The target is bacterial maltose/galactoside acetyltransferase.

Target sequence: MDDQDARARAGLLFDAAWPPYRTLKARAHDLCRRYNALDELDPARAEILPQLFAGLGPEAYVRGPLYVNCGFHTTIGARFFANFNLTLLDDVPVTIGDDVQLGPGVTIAAGTHPLLASERRHLTYPDGHTGGAEYGDPVVIEDRVWLGANVTVMPGVTIGHDAVVGAGSLVTHDVPAGWLVFGTPARPIREITEADSVHSPTSAVYGRLNSQRRPAGADGH

Starting nanobody, numbered sequentially along its chain: QVQLVESGGGLVQAGDSLRLSCAASGLTLKRYNMGWFRQAPGREREFVASISRNGIIYYGTDSVKGRFAISRDNAKNTMYLQMNSLKPEDTAVYYCAALERRYFEPPEEYWGQGTQVTVSS

A model of the two together, with the target as the first chain:
Amino acid sequence: MDDQDARARAGLLFDAAWPPYRTLKARAHDLCRRYNALDELDPARAEILPQLFAGLGPEAYVRGPLYVNCGFHTTIGARFFANFNLTLLDDVPVTIGDDVQLGPGVTIAAGTHPLLASERRHLTYPDGHTGGAEYGDPVVIEDRVWLGANVTVMPGVTIGHDAVVGAGSLVTHDVPAGWLVFGTPARPIREITEADSVHSPTSAVYGRLNSQRRPAGADGH
Amino acid sequence: QVQLVESGGGLVQAGDSLRLSCAASGLTLKRYNMGWFRQAPGREREFVASISRNGIIYYGTDSVKGRFAISRDNAKNTMYLQMNSLKPEDTAVYYCAALERRYFEPPEEYWGQGTQVTVSS
């Protein structure tokens, strides 16, 4: 099997030093370098992100610096937000949904290597070439997820929609949808519910404004 | 005691369709990335299609894309490959595989015994 990208996407052991990959990754790295050198308000900056990713929905904002290994394995939905220093190691597929927001220093790693040191170098592949070894497990971040500062997401993780991952967490296993999780390694803490709403009638913001602005019962309360 | 068993192969003519099945026992398919691979005589095993545990689908070459469709039925613990517009170059033994490569666990890789597909011109 000569197509190392097909092997990578299938979850097989593949040669990350495959010559076509070298060109594609160099392009992604060059795009990141240009992105990171431009002023935040420079309109040329926004033109780079669609060239970098395999798919990108509208209204993305990436503060940068941005570091992406491939880009051609990553699809991102609408209204994506990433704060400073996103590192995205998409050696196998990474799928990010709509309305995902990332704190500063987030790392997403979909690629991995054999644990035996002897298997990380100088493997002979079925077509007879010798190369390095990599494999991975796709990462999925579903809609409306918030990853706190310095969260690391490991290969094969699915982060369910509406989940919140606390700052500094190491995510080694799937995160249930609608849960708050954190830790190293991350553990489920509790579900996020309507009790977490900032629009509660007793909220300091809404309570004071509501009491000051309306007669009793004027808006149905 | 993990078993993956392919079925649905056979001899067909160019242009025909076949549906391959991969039935699993001893594991729950929805927890694995699943794939179809094929091997013609004297050739290396090649990737045909995959479906991740979260439903992300890939096809190995443009020649199978648009003709083949991978799917999974979690209630039946079975994966399928629908093969349409078959060509003589699709002749191979077709294998299913279940793969998991999580970081803190030993990698898991299970293979079926294969089913023969033969497409005559």
């Amino acid at each position: 099997m000569d197509d190392q990208d097909a092997r990578a996407r299938a979850g097989l052991l593949f040669d990350a030093a495959w010559p076509p990959y070298r060109t594609l990754k160099a392009r992604a790295h060059d795009l990141c370098r240009r992105y990171n050198a431009l002023d935040e308000l420079d309109p040329a900056r926004a033109e780079i992100l669609p060239q970098l990713f395999a798919g990108l929905g509208p209204e993305a904002y990436v503060r940068g610096p941005l570091y992406v290994n491939c880009g051609f394995h990553t699809t991102i939905g609408a209204r994506f937000f990433a704060n400073f220093n996103l590192t995205l190691l998409d050696d196998v597929p990474v799928t990010i949904g709509d309305d995902v927001q990332l704190g500063p220093g987030v790392t997403i790693a979909a690629g991995t290597h054999p644990l035996l040191a002897s298997e990380r170098r100088h493997l002979t592949y079925p077509d007879g070439h010798t190369g390095g070894a990599e494999y991975g497990d796709p990462v999925v971040i579903e809609d409306r997820v918030w990853l706190g500062a310095n969260v690391t997401v490991m290969p094969g993780v699915t982060i369910g929609h509406d989940a919140v991952v606390g700052a500094g967490s190491l995510v080694t296993h799937d995160v249930p949808a609608g849960w708050l999780v954190f830790g190293t390694p991350a553990r489920p803490i509790r579900e996020i519910t309507e009790a977490d709403s900032v629009h509660s009638p007793t909220s300091a913001v809404y309570g004071r404004l509501n009491s000051q602005r309306r007669p009793a019962g004027a808006d149905g309360h | 005691q993990v078993q993956l068993v392919e079925s649905g192969g056979g001899l067909v003519q160019a242009g025909d369709s076949l549906r391959l099945s991969c039935a699993a026992s001893g594991l729950t398919l929805k927890r694995y990335n699943m794939g179809w691979f094929r091997q013609a005589p004297g050739r290396e095993r090649e990737f045909v299609a995959s479906i991740s545990r979260n439903g992300i689908i890939y096809y190995g070459t443009d020649s199978v894309k648009g003709r083949f469709a991978i799917s999974r039925d979690n209630a039946k613990n079975t994966m399928y490959l629908q093969m349409n517009s078959l060509k003589p170059e699709d002749t191979a033994v077709y294998y299913c595989a279940a793969l998991e490569r999580r970081y803190f666990e030993p990698p898991e890789e299970y293979w079926g015994q294969g089913t023969q597909v033969t497409v005559s011109s």

All structures and binding changes here are computed predictions, not measurements.

## Positions 58 and 102

Problem: What does Y58Q+R102W, in CDR2 and CDR3, do to the starting nanobody?

Solution: Predicted affinity falls. Neither version is placed reliably on the target, so contacts cannot explain why. The start remains the baseline.

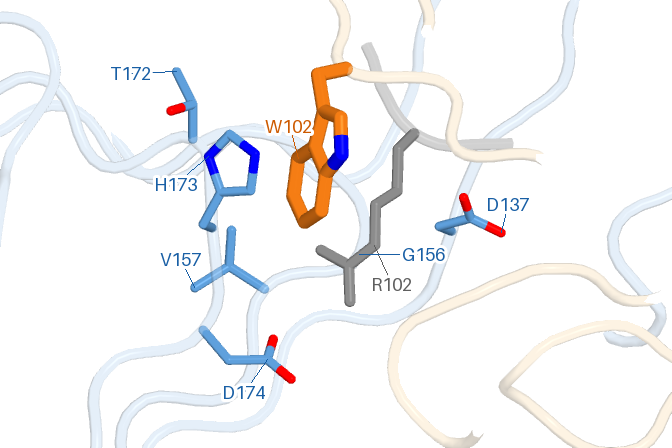
R102W, with the old side chain gray, the new one orange, and target residues including Asp137, Thr172 and Asp174 blue. Dashes in these pictures mark polar contacts in a single prediction; the text follows the consensus of the predictions, so the two can differ.

## Positions 53, 99 and 101

Problem: What happens when R53K+L99R+R101F rearranges the basic and hydrophobic side chains of those loops?

Solution: Predicted affinity rises sharply, and this design becomes the baseline. A definite binding mode appears: binder Lys53 forms a salt bridge with target Asp174 and a hydrogen bond to the Gly156 backbone. Binder Arg99 hydrogen-bonds to the backbones of target Gly11 and Gly136, while the new Phe101 lies against target Thr112, Tyr135, Gly136, Asp137 and Pro155. The swaps arrive together, so none can claim the gain alone.

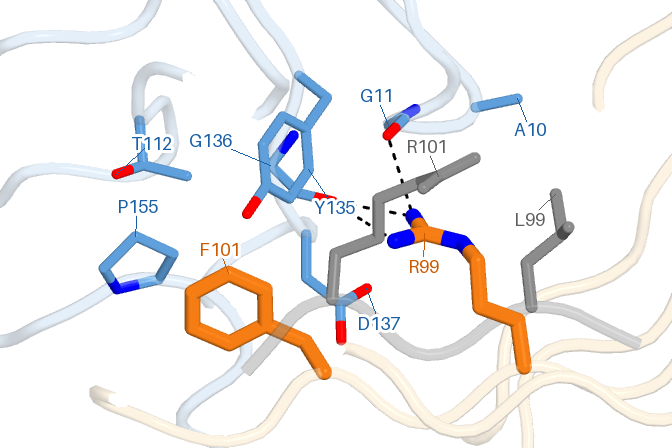
R101F and L99R with target residues including Gly11, Tyr135, Gly136 and Pro155.

## Three sites in CDR3

Problem: How does this baseline respond to R99Q+F101L+Y103R?

Solution: Predicted affinity falls steeply, and the swaps are dropped. The design has no dependable placement. It alters Arg99 and removes two binder rings, including Tyr103, which rests on target Met154 and Thr172 in the baseline. Any of these losses could matter.

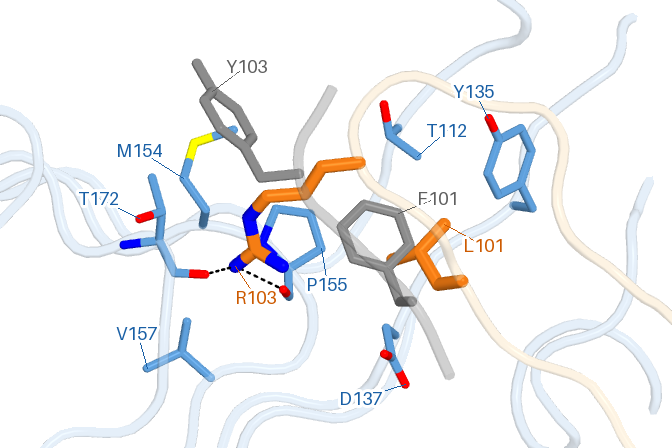
F101L and Y103R with target residues including Tyr135, Met154 and Thr172.

## Histidine at 58

Problem: What does a smaller ring, Y58H, do in CDR2?

Solution: Predicted affinity holds about level, and the baseline stands. Tyrosine touches target Arg9, Ala10 and Pro93, whereas histidine reaches only Arg9. Tyrosine's extra contacts apparently bring little net benefit.

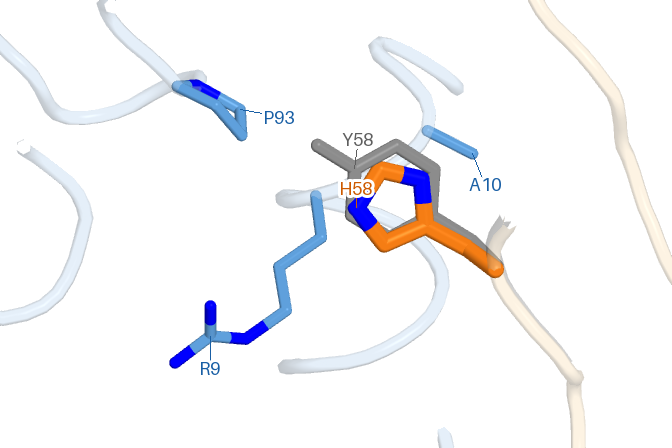
Y58H beside target Arg9, Ala10 and Pro93.

## Asparagine at 99

Problem: R99N exchanges one hydrogen-bond donor for another. What follows?

Solution: A large fall in predicted affinity follows, so the binder keeps Arg99. With asparagine, the binding mode becomes uncertain. Its short, neutral side chain probably cannot reach the backbones of target Gly11 and Gly136 as arginine does.

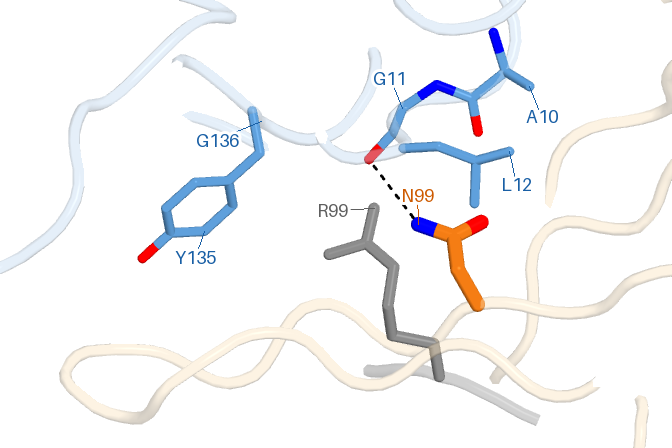
R99N with target residues including Gly11, Leu12 and Gly136.

## Lysine at 33

Problem: Suppose N33K puts a positive charge in CDR1. Which way does the prediction move?

Solution: Predicted affinity falls, and binder Asn33 stays. Asparagine hydrogen-bonds to target Asp137; lysine makes a salt bridge there and adds a hydrogen bond to the target's Ala10 backbone. These contacts alone do not explain the fall, though confining a flexible charged group and stripping away its water may cost more than they repay.

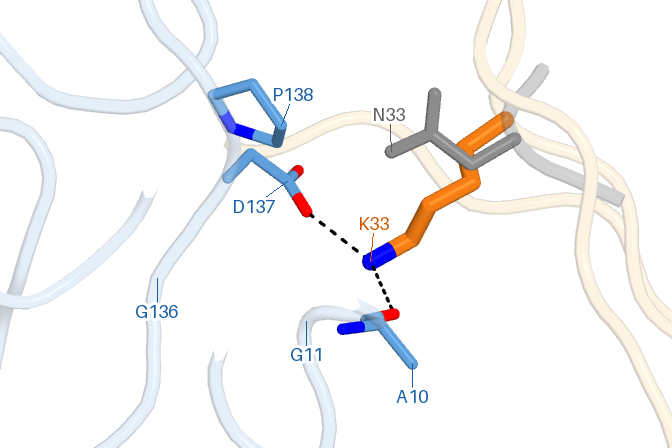
N33K with target residues including Ala10 and Asp137.

## Leucine at 101

Problem: What is the effect of F101L by itself?

Solution: Predicted affinity falls a long way, so the binder retains Phe101. The leucine design finds no convincing position on the target. Being hydrophobic seems insufficient here: the target surface around Tyr135 and Pro155 probably suits a broad, flat ring.

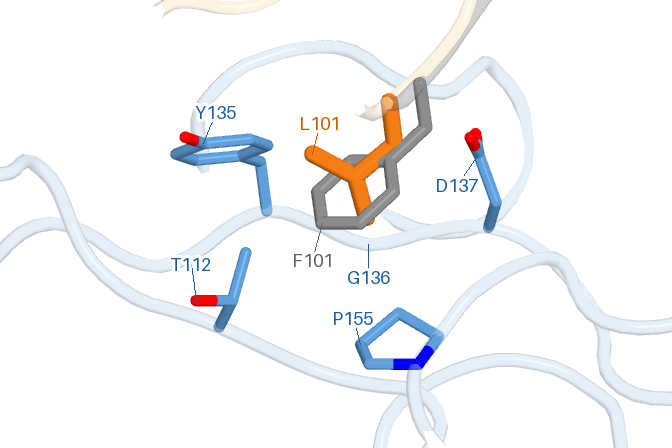
F101L amid target Thr112, Tyr135, Gly136, Asp137 and Pro155.

## Three hydroxyl groups

Problem: N33S+K53S+F101Y introduces two serines while keeping a ring at 101. How does it fare?

Solution: Predicted affinity falls heavily, leaving the baseline unchanged. No reliable complex emerges. The serines may be too short to preserve bonds to target Asp137, Gly156 and Asp174, or tyrosine's hydroxyl may fit poorly; this design cannot separate the possibilities.

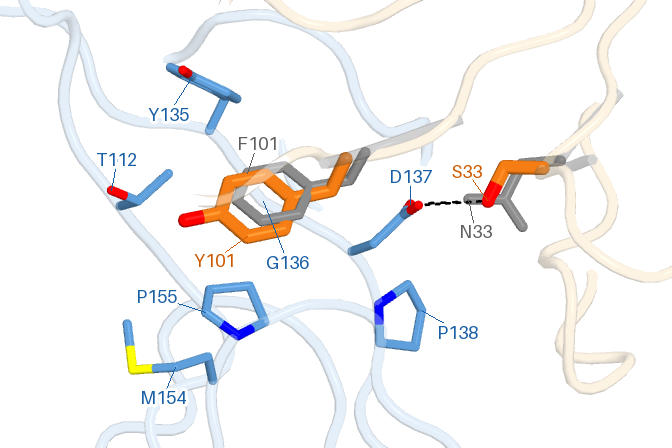
F101Y and N33S with target residues including Tyr135, Asp137 and Pro155.

## Positions 99 and 101

Problem: What if leucine is paired with threonine, as R99T+F101L?

Solution: The fall in predicted affinity is large, and neither swap is kept. Without arginine's backbone bonds and phenylalanine's packing, the binder's placement is uncertain. F101L alone already causes a large fall, and threonine does not rescue it.

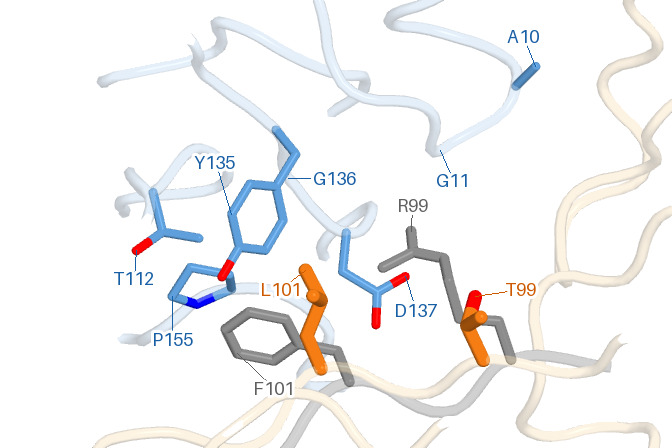
F101L and R99T with target residues including Gly11, Tyr135 and Gly136.

## Isoleucine at 58

Problem: What comes of Y58I, which trades a ring for a branched aliphatic side chain?

Solution: Predicted affinity rises strongly, giving a new baseline. Isoleucine keeps tyrosine's contacts with target Arg9 and Ala10, leaves Pro93 and gains Ala6. A compact nonpolar group plausibly fits better against the small alanines of this target helix.

Other contacts shift too. Binder Lys53 moves its salt bridge from target Asp174 to Asp137, and binder Phe47 gains a backbone hydrogen bond with target Asp2, although binder Glu46 now brings a like charge near that aspartate.

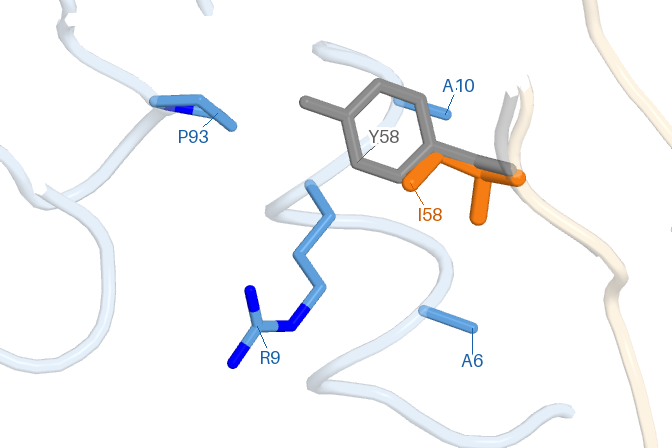
Y58I beside target Ala6, Arg9, Ala10 and Pro93.

## Positions 29 and 56

Problem: Both swaps in L29F+I56L preserve hydrophobic character. What is their effect?

Solution: Predicted affinity rises, and both join the baseline. Binder Leu56 keeps isoleucine's contact with target Pro138 and adds Pro93, while binder position 29 makes no consistent target contact before or after. Nonpolar packing against two prolines is a plausible reason, but neither swap is tested alone.

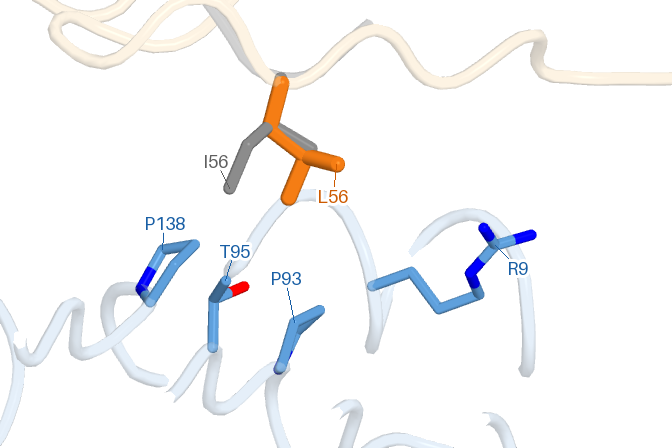
I56L with target Arg9, Pro93, Thr95 and Pro138.

## Valine at 50

Problem: How does the prediction respond to S50V in CDR2?

Solution: Predicted affinity falls, so binder Ser50 remains. Serine only grazes target Ala10, whereas valine presses against it, and binder Phe47 gains contact with target Arg7. The added packing does not account for the fall; perhaps the extra bulk disturbs the fit against the helix.

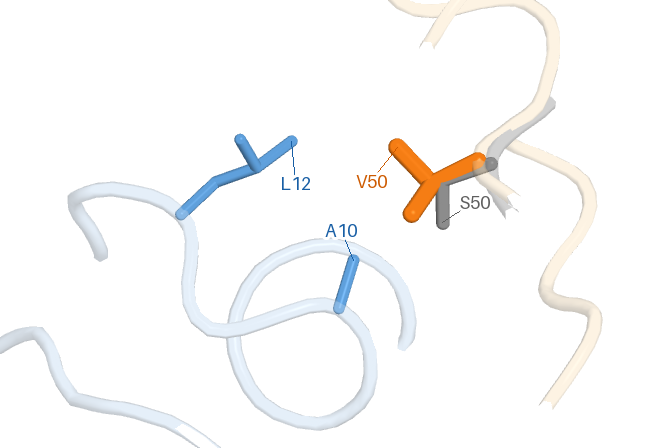
S50V beside target Ala10 and Leu12.

## Three sites in CDR2

Problem: Where does S50P+N54E+I58L take the design?

Solution: Predicted affinity falls far below the baseline, which stands. The binding mode is unresolved, so explanations are tentative. Proline may distort the binder's backbone, glutamate may lose Asn54's hydrogen bond to target Thr158, and leucine may fit the target helix differently from isoleucine.

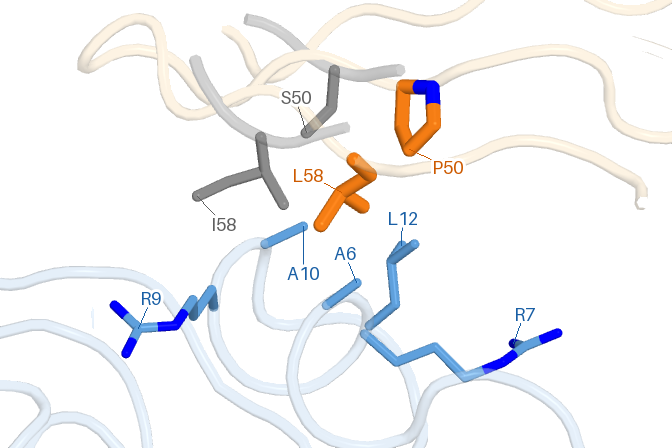
I58L and S50P with target residues including Ala6, Arg9 and Ala10.

## One swap in each loop

Problem: What happens with N33T+Y59G+P107Q?

Solution: Predicted affinity falls, and all three are set aside. Binder Thr33 merely brushes target Asp137, losing asparagine's hydrogen bond. Binder position 59 still skims target Ala6, and glutamine, like proline, lies against target Tyr135.

Elsewhere, binder Lys53 returns to target Asp174, and binder Arg99 takes over the salt bridge to Asp137. The like-charge pairing at target Asp2 disappears, but another arises between binder Asp62 and target Asp3. No single cause can be isolated.

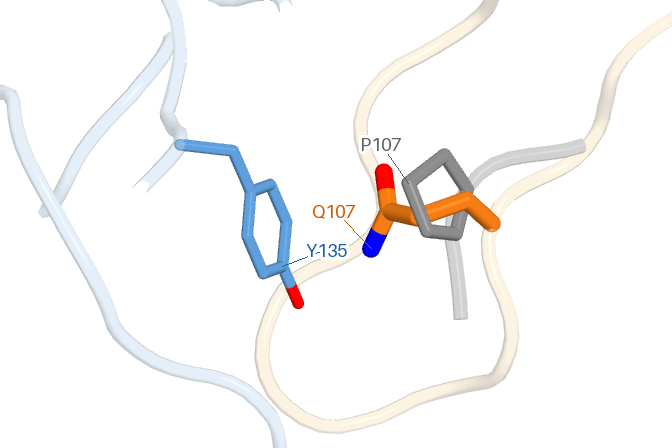
P107Q beside target Tyr135.

## Two tyrosines

Problem: What does replacing two binder rings through Y59G+Y103K do?

Solution: Predicted affinity falls sharply, so both tyrosines stay. The design cannot be placed with confidence. Lysine may be a poor substitute for a ring against target Met154 and Thr172, while glycine, though it gives up only a glancing contact with target Ala6, could loosen CDR2.

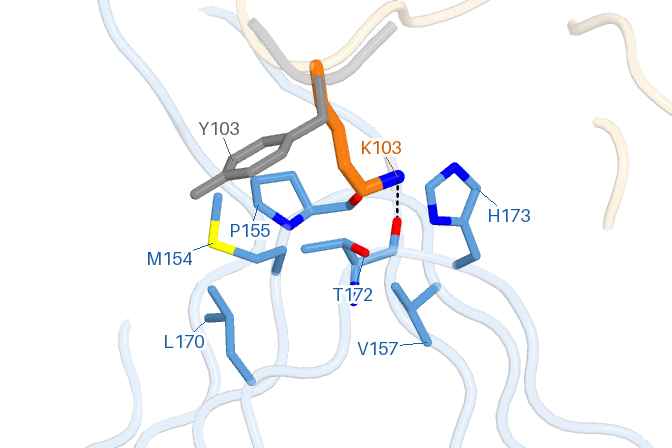
Y103K with target residues including Met154, Leu170 and Thr172.

## Positions 54 and 58

Problem: How does N54T+I58F compare with the baseline?

Solution: Predicted affinity falls by a wide margin, and the pair is discarded. Binder Thr54 touches target Thr158 but lacks asparagine's hydrogen bond to it and its contact with Val140. Binder Phe58 keeps target Arg9 and Ala10 but trades Ala6 for Pro93 and Pro138. Meanwhile, binder Leu56 loses target Pro93, and binder Lys53 switches from target Asp137 to Asp174. The ring may crowd its neighbour, though either swap could be responsible.

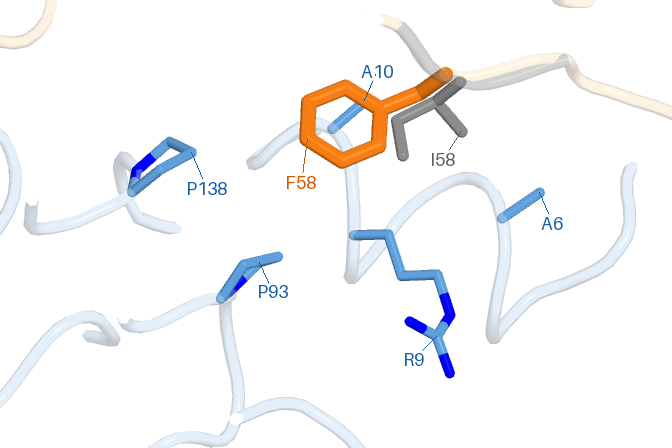
I58F with target Ala6, Arg9, Ala10, Pro93 and Pro138.

## What the predictions favor

The best design overall carries L29F+R53K+I56L+Y58I+L99R+R101F, with predicted affinity far above that of the start.

Final sequence: QVQLVESGGGLVQAGDSLRLSCAASGLTFKRYNMGWFRQAPGREREFVASISKNGLIIYGTDSVKGRFAISRDNAKNTMYLQMNSLKPEDTAVYYCAAREFRYFEPPEEYWGQGTQVTVSS

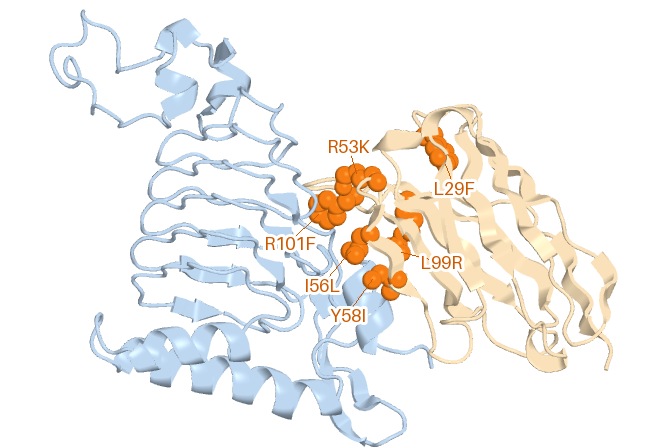
The final complex, with the target pale blue, the binder pale orange and side chains that differ from the start as orange spheres.

In CDR3, the predictions favor phenylalanine at 101, against the target patch around Tyr135 and Pro155, and arginine at 99. Single swaps support both, although the arginine's final contact is packing against target Leu12 rather than its earlier backbone bonds. Tyrosine at 103, over target Met154 and Thr172, has support only from combined swaps.

In CDR2, they favor compact isoleucine at 58 against the target helix and, less certainly, leucine at 56 against the two prolines. The binder's framework adds Phe37 and Phe47 against target Leu12. Polar contacts complete the interface: binder Asn33 and Lys53 engage target Asp137, and binder Asn54 bonds to target Thr158.

The predictions argue against leucine at binder position 101, asparagine at 99, lysine at 33 and valine at 50. The last two add contacts yet lower predicted affinity, suggesting that a side chain's fit to this target matters more than how much of it the side chain touches.